# Reading a charged, greasy patch on a PIN domain

Some protein surfaces ask one thing of a binder. This one asks several at once. Acidic side chains crowd one part of the site, a few basic ones sit nearby, and between them lie aromatic rings and small greasy patches. A binder has to place charge where it will be answered and keep its oily side chains where there is something oily to meet.

The target is a PIN domain-containing protein from an unclassified member of the Actinomycetota. The binder is a nanobody, a single antibody domain that reaches its target mainly through three loops, CDR1 to CDR3. Every structure and every outcome described here was computed, not measured in a laboratory.

Target sequence: MIFIDTNIFLRYFEREDELVYRKTERLFTEIVNGNVTGISTSLVIAEVIWVLKKFYSWDKEEICNNIELILKTPNIRFKERSILIEAINLYREKNINFIDAYNYFFMRANGIDEIYSFDRDFDELPDIKRLEP

Starting nanobody: QVQLVESGGGLVQAGGSLRLSCAASGRSFFLNTMAWFRQAPGKEREFVAAVYKNGGTNYADSVKGRFTISRDNAKNTVFLQMNSLKPEDTAVYYCAARFIYRKIFDESRFSYWGQGTQVTVSS

Here is the predicted structure of the unmutated complex.
């Protein structure tokens, strides 16, 4: 089992160097075929989303469709796959950043219903209460 | 390795119709975008239409309302129904595919290409 870092996903999504792109394409083919088992984290996914949006100017639909594909890829493991899938769906549907969507579903998954935050976006999410210190 | 094979080209009179097909074979996992491009004699290859795995579509302005792209995800096959054909639609039509979902259709952003099929529209 091999860890997949942020830049592997980014080079697959943005073909700035054809040789590097072909290497990432080959790696993902080997993963799908079951020859390699990958693992990655919610932090890597959040970083990929941020870079695609801020540095490469991808729109939200493009980000969400491709990240969803990665999250549903056989043989790439994520400890928090369900939270990430729900967060992508919320990020797609509402004017909320991905990190806040992830935190919301992390709270839901752990029975946490109160949050200290100055971000009023949480006021529009069901079943939680935003507190200010 | 992904292989794309086009079929359905030919000669047709102006106002007529043709239906192009493109079948993907081999390791076609992650083919999110399938598309048609065309290249007329002496011109650069240009985008015609794209269809995503989720069924969404995009069309070049020159073909909107006349051409319809569709796909069969189970067979990894894309179709281009071309109606109300004009002499300016005469070109080699290329099937193209890539793994990612993007709304940018430069030919350099597609990884896999068929060998093309000739469409000739006579006046």
């Amino acid at each position: 089992m091999i860890f997949i870092d942020t830049n592997i996903f980014l080079r697959y999504f943005e073909r700035e160097d054809e040789l590097v792109y072909r290497k990432t394409e080959r790696l993902f083919t080997e993963i799908v075929n079951g020859n390699v088992t990958g693992i990655s984290t919610s932090l890597v996914i959040a970083e990929v989303i941020w870079v695609l949006k801020k540095f490469y100017s991808w729109d939200k639909e493009e980000i969400c469709n491709n990240i969803e594909l990665i999250l549903k890829t056989p043989n790439i493991r994520f400890k928090e796959r369900s939270i990430l899938i729900e967060a992508i769906n919320l990020y797609r549907e509402k004017n909320i950043n991905f990190i806040d969507a992830y935190n919301y579903f992390f709270m839901r998954a752990n029975g946490i219903d109160e949050i200290y935050s100055f971000d009023r976006d949480f006021d529009e999410l069901p079943d939680i209460k935003r507190l200010e210190p | 390795q992904v292989q794309l094979v086009e079929s359905g080209g030919g000669l047709v009179q102006a106002g007529g119709s043709l239906r192009l097909s493109c079948a993907a074979s081999g390791r076609s996992f992650f083919l999110n975008t399938m598309a048609w491009f065309r290249q007329a004699p002496g011109k650069e290859r240009e985008f015609v239409a794209a269809v995503y795995k989720n069924g969404g579509t995009n069309y070049a302005d020159s073909v909107k309302g006349r051409f319809t792209i569709s796909r069969d995800n189970a067979k990894n096959t894309v179709f281009l129904q071309m109606n109300s054909l004009k002499p300016e639609d005469t070109a080699v039509y290329y099937c193209a595919a890539r793994f990612i979902y993007r709304k940018i259709f430069d030919e350099s952003r597609f990884s896999y290409w068929g060998q093309g099929t000739q469409v000739t529209v006579s006046s």

Residues are numbered sequentially along each chain, not by an antibody scheme. On the target, E14, E25, D59, E61 and E62 supply negative charge, and R15 and R22 supply positive charge. Y12, F13 and Y21 add aromatic surface, while V32 and L69 are greasy. In the starting model, the nanobody's CDR3 covers the charged and aromatic parts, and its CDR1 lies near V32 and T73.

Each round changes the running best, and a variant replaces it only if the prediction improves.

## CDR1 and the two ends of CDR3's contact stretch

Round 1 makes two replacements in the starting design, F29G in CDR1 and F99R in CDR3. The pair is predicted to weaken binding, so the start remains the running best. F29 had packed against the target's V32, T73 and P74, and F99 against Y12 and E25. The model finds no dependable placement for the variant. Glycine has no side chain to fill F29's place, which may be part of the problem, but the pair can't be separated.

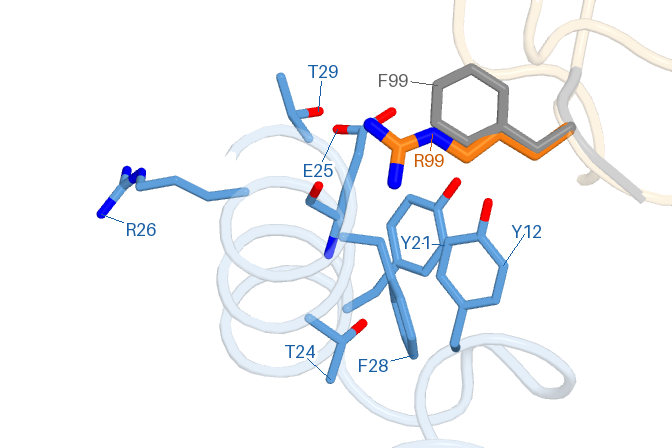
F99R laid onto the earlier design's pose, near target residues Y12, E25 and T29, with the old side chain gray, the new one orange and the target blue. These views use one predicted model apiece and draw its polar contacts as dashes; the text follows the consensus of the predictions, so the two can differ.

Round 2 tests K103L alone, in CDR3. By the model, this variant is far less likely to bind, and the running best is unchanged. K103 forms salt bridges with the target's D59 and E61, and its backbone hydrogen-bonds to E62. Leucine is similar in bulk but carries no charge, so the likely cost is leaving those acids unanswered.

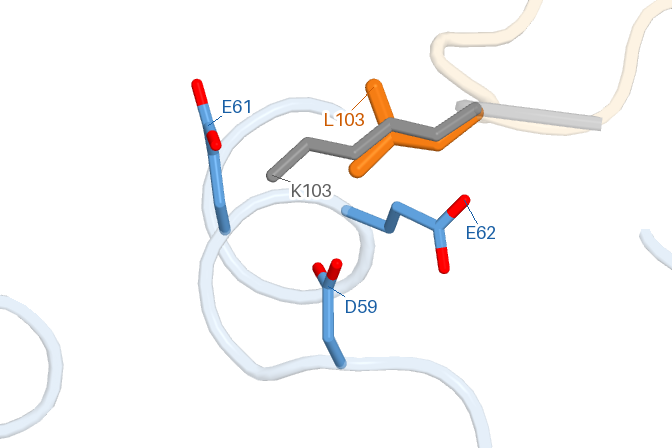
K103L beside the target's acidic residues D59, E61 and E62.

Round 3 pairs F99M with I100V, neighbors in CDR3. The predicted binding is about the same, and the variant isn't carried forward. M99 still packs on the target's Y12 but no longer on E25, while V100 keeps I100's contact with F13. Both changes swap one greasy side chain for another, which probably explains why so little moves.

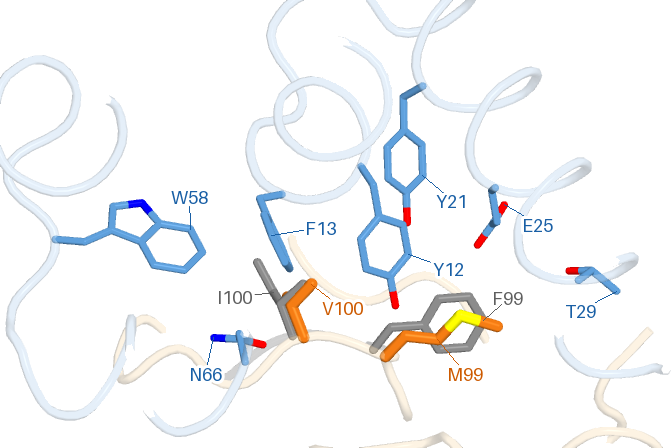
F99M and I100V near target residues Y12, F13 and E25.

Round 4 combines F29V and N32L in CDR1 with R102L in CDR3. Together they are predicted to weaken binding severely, and the starting design stays in place. F29 had its packing against V32, T73 and P74, while N32 only grazed the target's L69. R102 had more to lose: salt bridges with E14 and E62, and packing on W58. The loss of its positive charge is a plausible contributor, though three changes at once leave the blame unassigned.

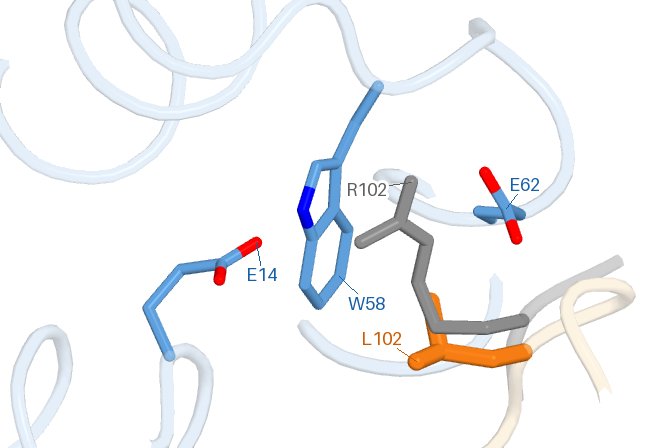
R102L near target residues E14, W58 and E62.

## The flanks of CDR3

Round 5 brings F29L in CDR1 together with F99R and S111D in CDR3. This set is predicted to strengthen binding and becomes the running best. L29 has no steady contact with the target, and R27 loses its packing on T29. R99, however, forms a salt bridge with the target's E25 and a hydrogen bond to T29. D111 forms a salt bridge with R15 and keeps S111's hydrogen bond to Y21. Two new pairs of opposite charges are a reasonable explanation, but the round doesn't show how much each replacement contributes.

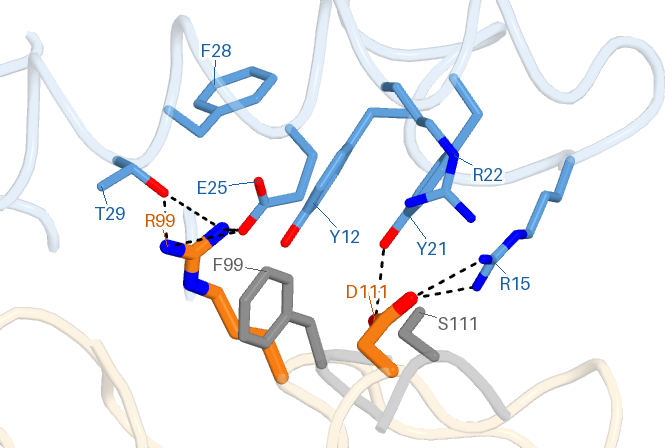
F99R and S111D near target residues R15, Y21, E25 and T29.

Round 6 changes N54T in CDR2 along with Y101H and K103H in CDR3. The model rates the trio far less likely to bind, and the round 5 design is kept. N54 barely reached the target's N65. Y101 had been hydrogen-bonded to E61 and packed on E61, E62 and N65, with its backbone bonded to N66. K103 had its salt bridges with D59 and E61. Histidine is often uncharged near neutral pH, so it may answer those acids less reliably than lysine, but the trio hides each share.

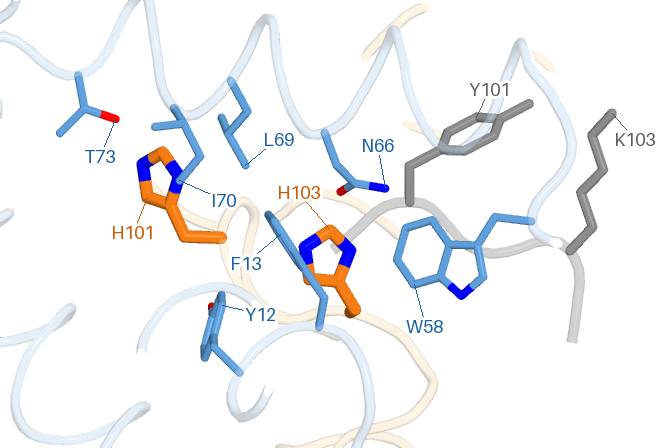
Y101H and K103H laid onto the earlier design's pose, near target residues W58, N66 and L69.

Round 7 takes the new aspartate and tries D111P. This replacement is predicted to weaken binding, and D111 stays. P111 still packs on the target's Y21, but the salt bridge with R15 and the hydrogen bond to Y21 are gone. Elsewhere the model adds contacts, including a salt bridge from R109 to E14, without making up the difference. Proline's uncharged side chain has nothing to offer R15, which fits the result.

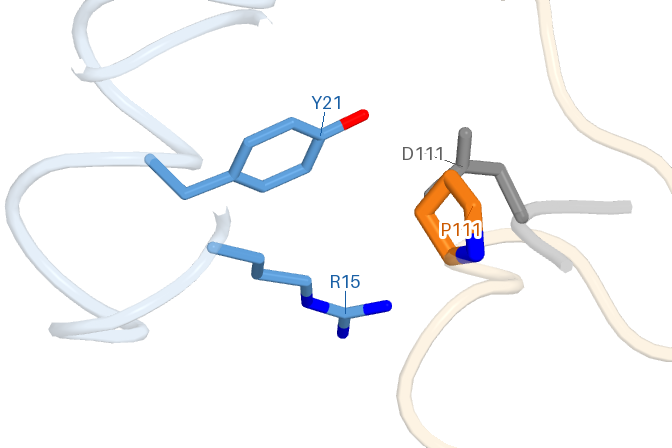
D111P beside target residues R15 and Y21.

## F30 and the core of CDR3

Round 8 is a single change in CDR1, F30D. It is predicted to weaken binding by a large margin, so F30 is retained. In the running best F30 has no steady contact with the target, although in the starting design it packed on V32 and T73. The contacts therefore don't explain the size of the drop. Exchanging a large greasy ring for a negative charge is a drastic change, but how it does its harm is left open.

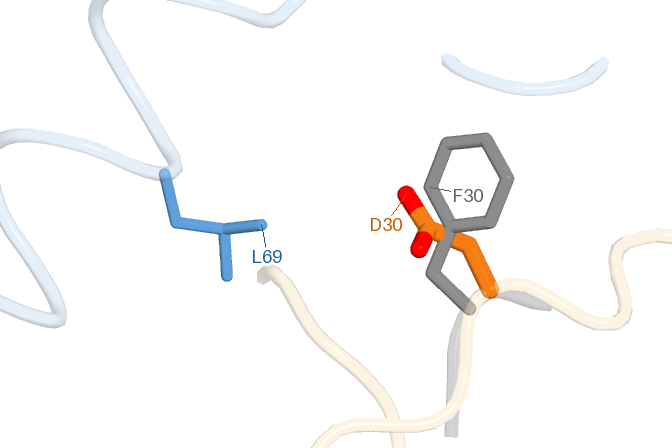
F30D laid onto the earlier design's pose, with the target's L69 nearby.

Round 9 puts the largest aromatic side chain at a CDR3 arginine, R102W. The variant is far less likely to bind, by the model, and R102 remains. Here the change stands alone: R102's salt bridges with the target's E14 and E62 are at stake, as is its packing on W58. Tryptophan could offer a ring to W58 but no positive charge to the two acids, and that is the probable weakness.

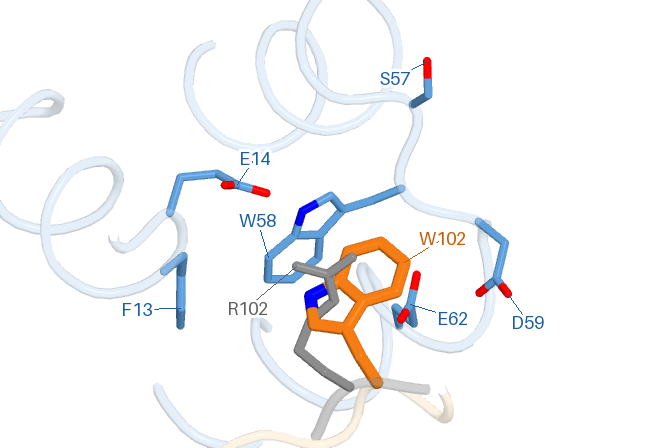
R102W laid onto the earlier design's pose, near target residues E14, W58 and E62.

Round 10 replaces a greasy CDR3 side chain with an acidic one, I100D. Predicted binding falls sharply, and the running best is again unchanged. I100 packs on the target's Y12 and F13. Aspartate is smaller, polar and negatively charged, so it is likely a poor partner for that aromatic pocket.

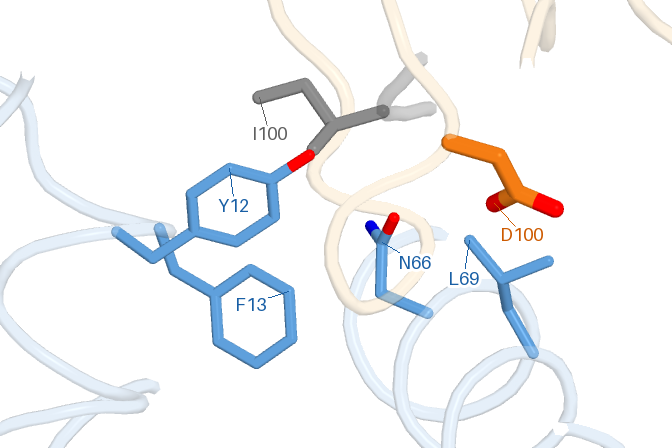
I100D laid onto the earlier design's pose, near target residues Y12 and F13.

Round 11 joins R99K to R102L, both in CDR3. The pair is predicted to be much weaker, and neither is carried forward. R99 had its salt bridge with E25 and hydrogen bond to T29, and R102 its salt bridges with E14 and E62. Lysine keeps the positive charge at 99 while leucine removes it at 102, so the second loss is the easier one to suspect, though not proven here.

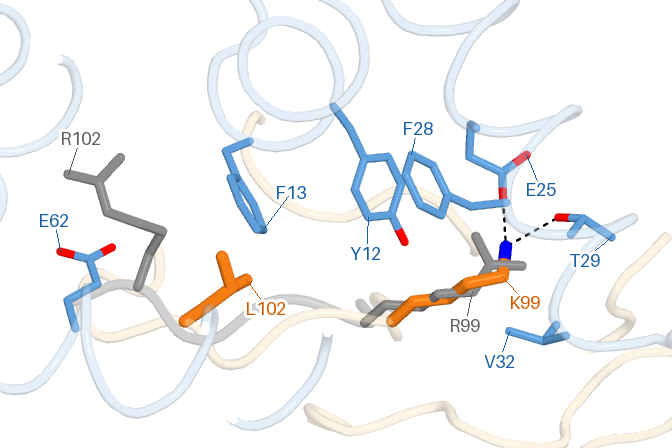
R99K and R102L near target residues Y12, E25, T29 and E62.

Round 12 repeats R99K, this time with K103S. Once more the model expects much poorer binding, and the running best holds. K103's salt bridges with the target's D59 and E61 can't be made by serine, which is short and uncharged. That probably matters, but R99K has still not been tested by itself.

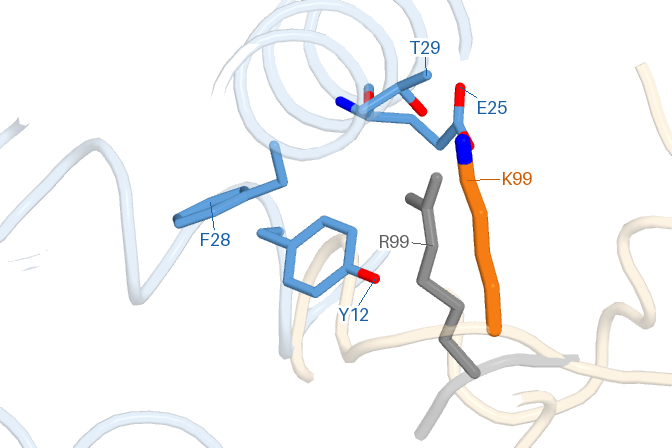
R99K laid onto the earlier design's pose, near target residues Y12, E25 and T29.

Round 13 sets two larger aromatic changes side by side, Y101W and R102F. They are predicted to weaken binding greatly, and both original residues stay. Y101 hydrogen-bonds to the target's E61 and packs on E61, E62 and N65, while R102 pairs with E14 and E62. Phenylalanine gives up R102's charge, a likely cost. What Y101W does alone remains unknown.

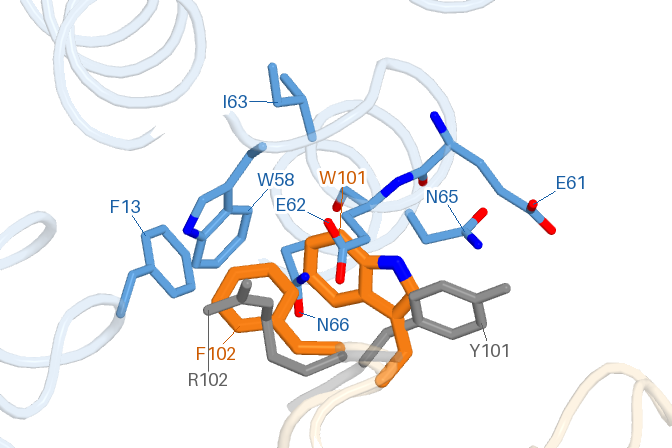
Y101W and R102F laid onto the earlier design's pose, near target residues W58, E61, E62 and N65.

Round 14 is a small trim late in CDR3, S108A. The prediction hardly moves, and S108 is kept. S108 barely reached the target's R15, and in the variant the backbone of A108 hydrogen-bonds to R15. A contact made by the backbone doesn't need serine's hydroxyl, which suits the flat result.

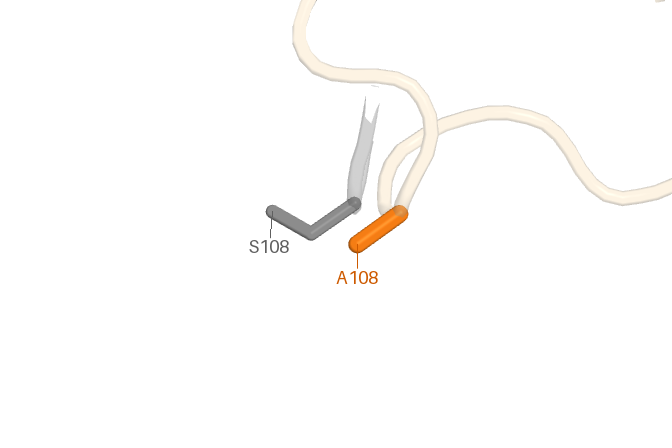
S108A, with no target residue close enough to be drawn.

## Where CDR1 meets L69, and CDR3 meets the aromatics

Round 15 returns to CDR1 with N32L alone. It is predicted to strengthen binding and becomes the running best. N32 had no steady contact with the target, whereas L32 packs on L69. Swapping a polar side chain for a greasy one beside a leucine is a sensible match, and here no other edit shares the credit.

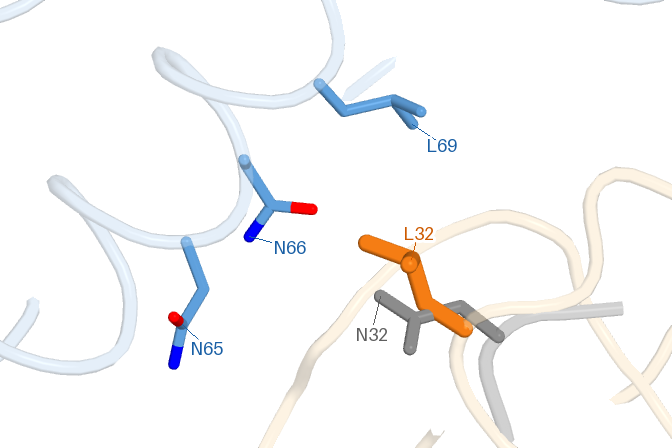
N32L near target residues N65, N66 and L69.

Round 16 makes three changes in CDR3: I100L, R109F and D111N. The trio is far less likely to bind, by the model, and is set aside. L100 keeps the packing on the target's Y12 and F13. F109 has no steady contact, where R109 had only brushed E14 and R15. N111 keeps its hydrogen bond to Y21 but loses the salt bridge with R15. That lost charge may contribute, yet the contacts alone don't account for so large a fall.

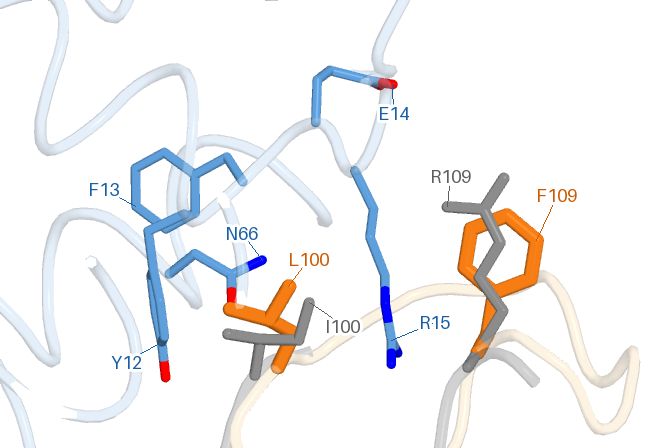
I100L and R109F near target residues Y12, F13, E14 and R15.

Round 17 pairs L29F, which restores the original CDR1 residue, with K53A in CDR2. The pair is predicted to strengthen binding and is carried forward. F29 has no steady contact, and A53 barely touches the target's L69. Other contacts shift: L31 now packs on K72, and R99 gains hydrogen bonds to Y12 and to the backbone of E25, while F30 loses V32 and L32 loses L69. The direct contacts of the two new residues don't explain the gain, and it can't be divided between them.

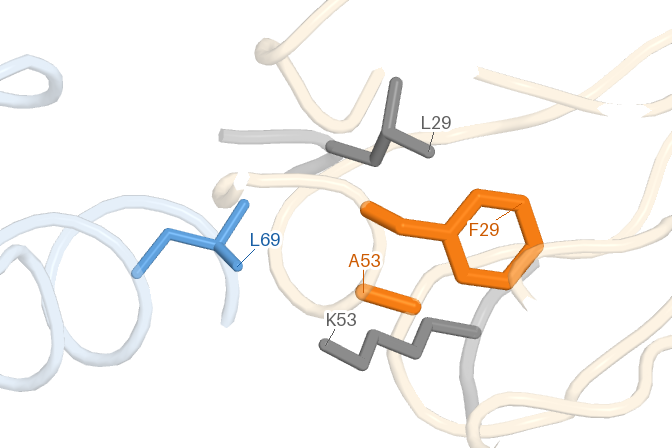
L29F and K53A, with the target's L69 nearby.

The overall best is the round 17 design. It differs from the start by N32L, K53A, F99R and S111D, and its predicted binding is far stronger.

Final nanobody: QVQLVESGGGLVQAGGSLRLSCAASGRSFFLLTMAWFRQAPGKEREFVAAVYANGGTNYADSVKGRFTISRDNAKNTVFLQMNSLKPEDTAVYYCAARRIYRKIFDESRFDYWGQGTQVTVSS

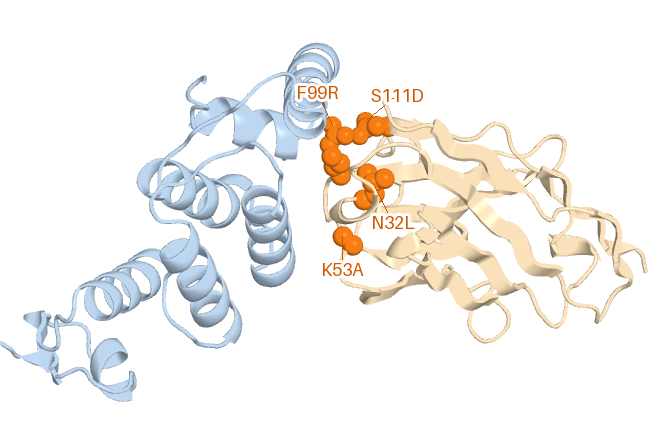
The whole final complex, with the target pale blue, the nanobody pale orange and the side chains that differ from the start shown as orange spheres.

## What this target wants from a binder

The predictions favor a CDR3 that answers charge with charge. Positions 102 and 103 want long, positively charged side chains facing E14, E62, D59 and E61. Uncharged replacements did badly there, including R102W and K103L on their own. At 99, arginine facing E25 appears in the improved designs, but it arrived with other edits and also featured in a weaker pair. Lysine there was tried only in poor combinations.

Position 111 favors a negative charge toward R15 and, in the final model, R22. Proline alone was worse, and asparagine was part of a failed trio. E25 lies close by, so the acid is not without tension. Position 100 wants a greasy side chain against Y12 and F13, and aspartate is one to avoid. Y101 is worth keeping for its many contacts, though its replacements were never tested alone.

In CDR1, leucine at 32 is favored near L69, even though that contact fades in the final model, and an acid at 30 is best avoided. Phenylalanine at 29 and alanine at 53 are favored only as a pair, for reasons the contacts leave unclear.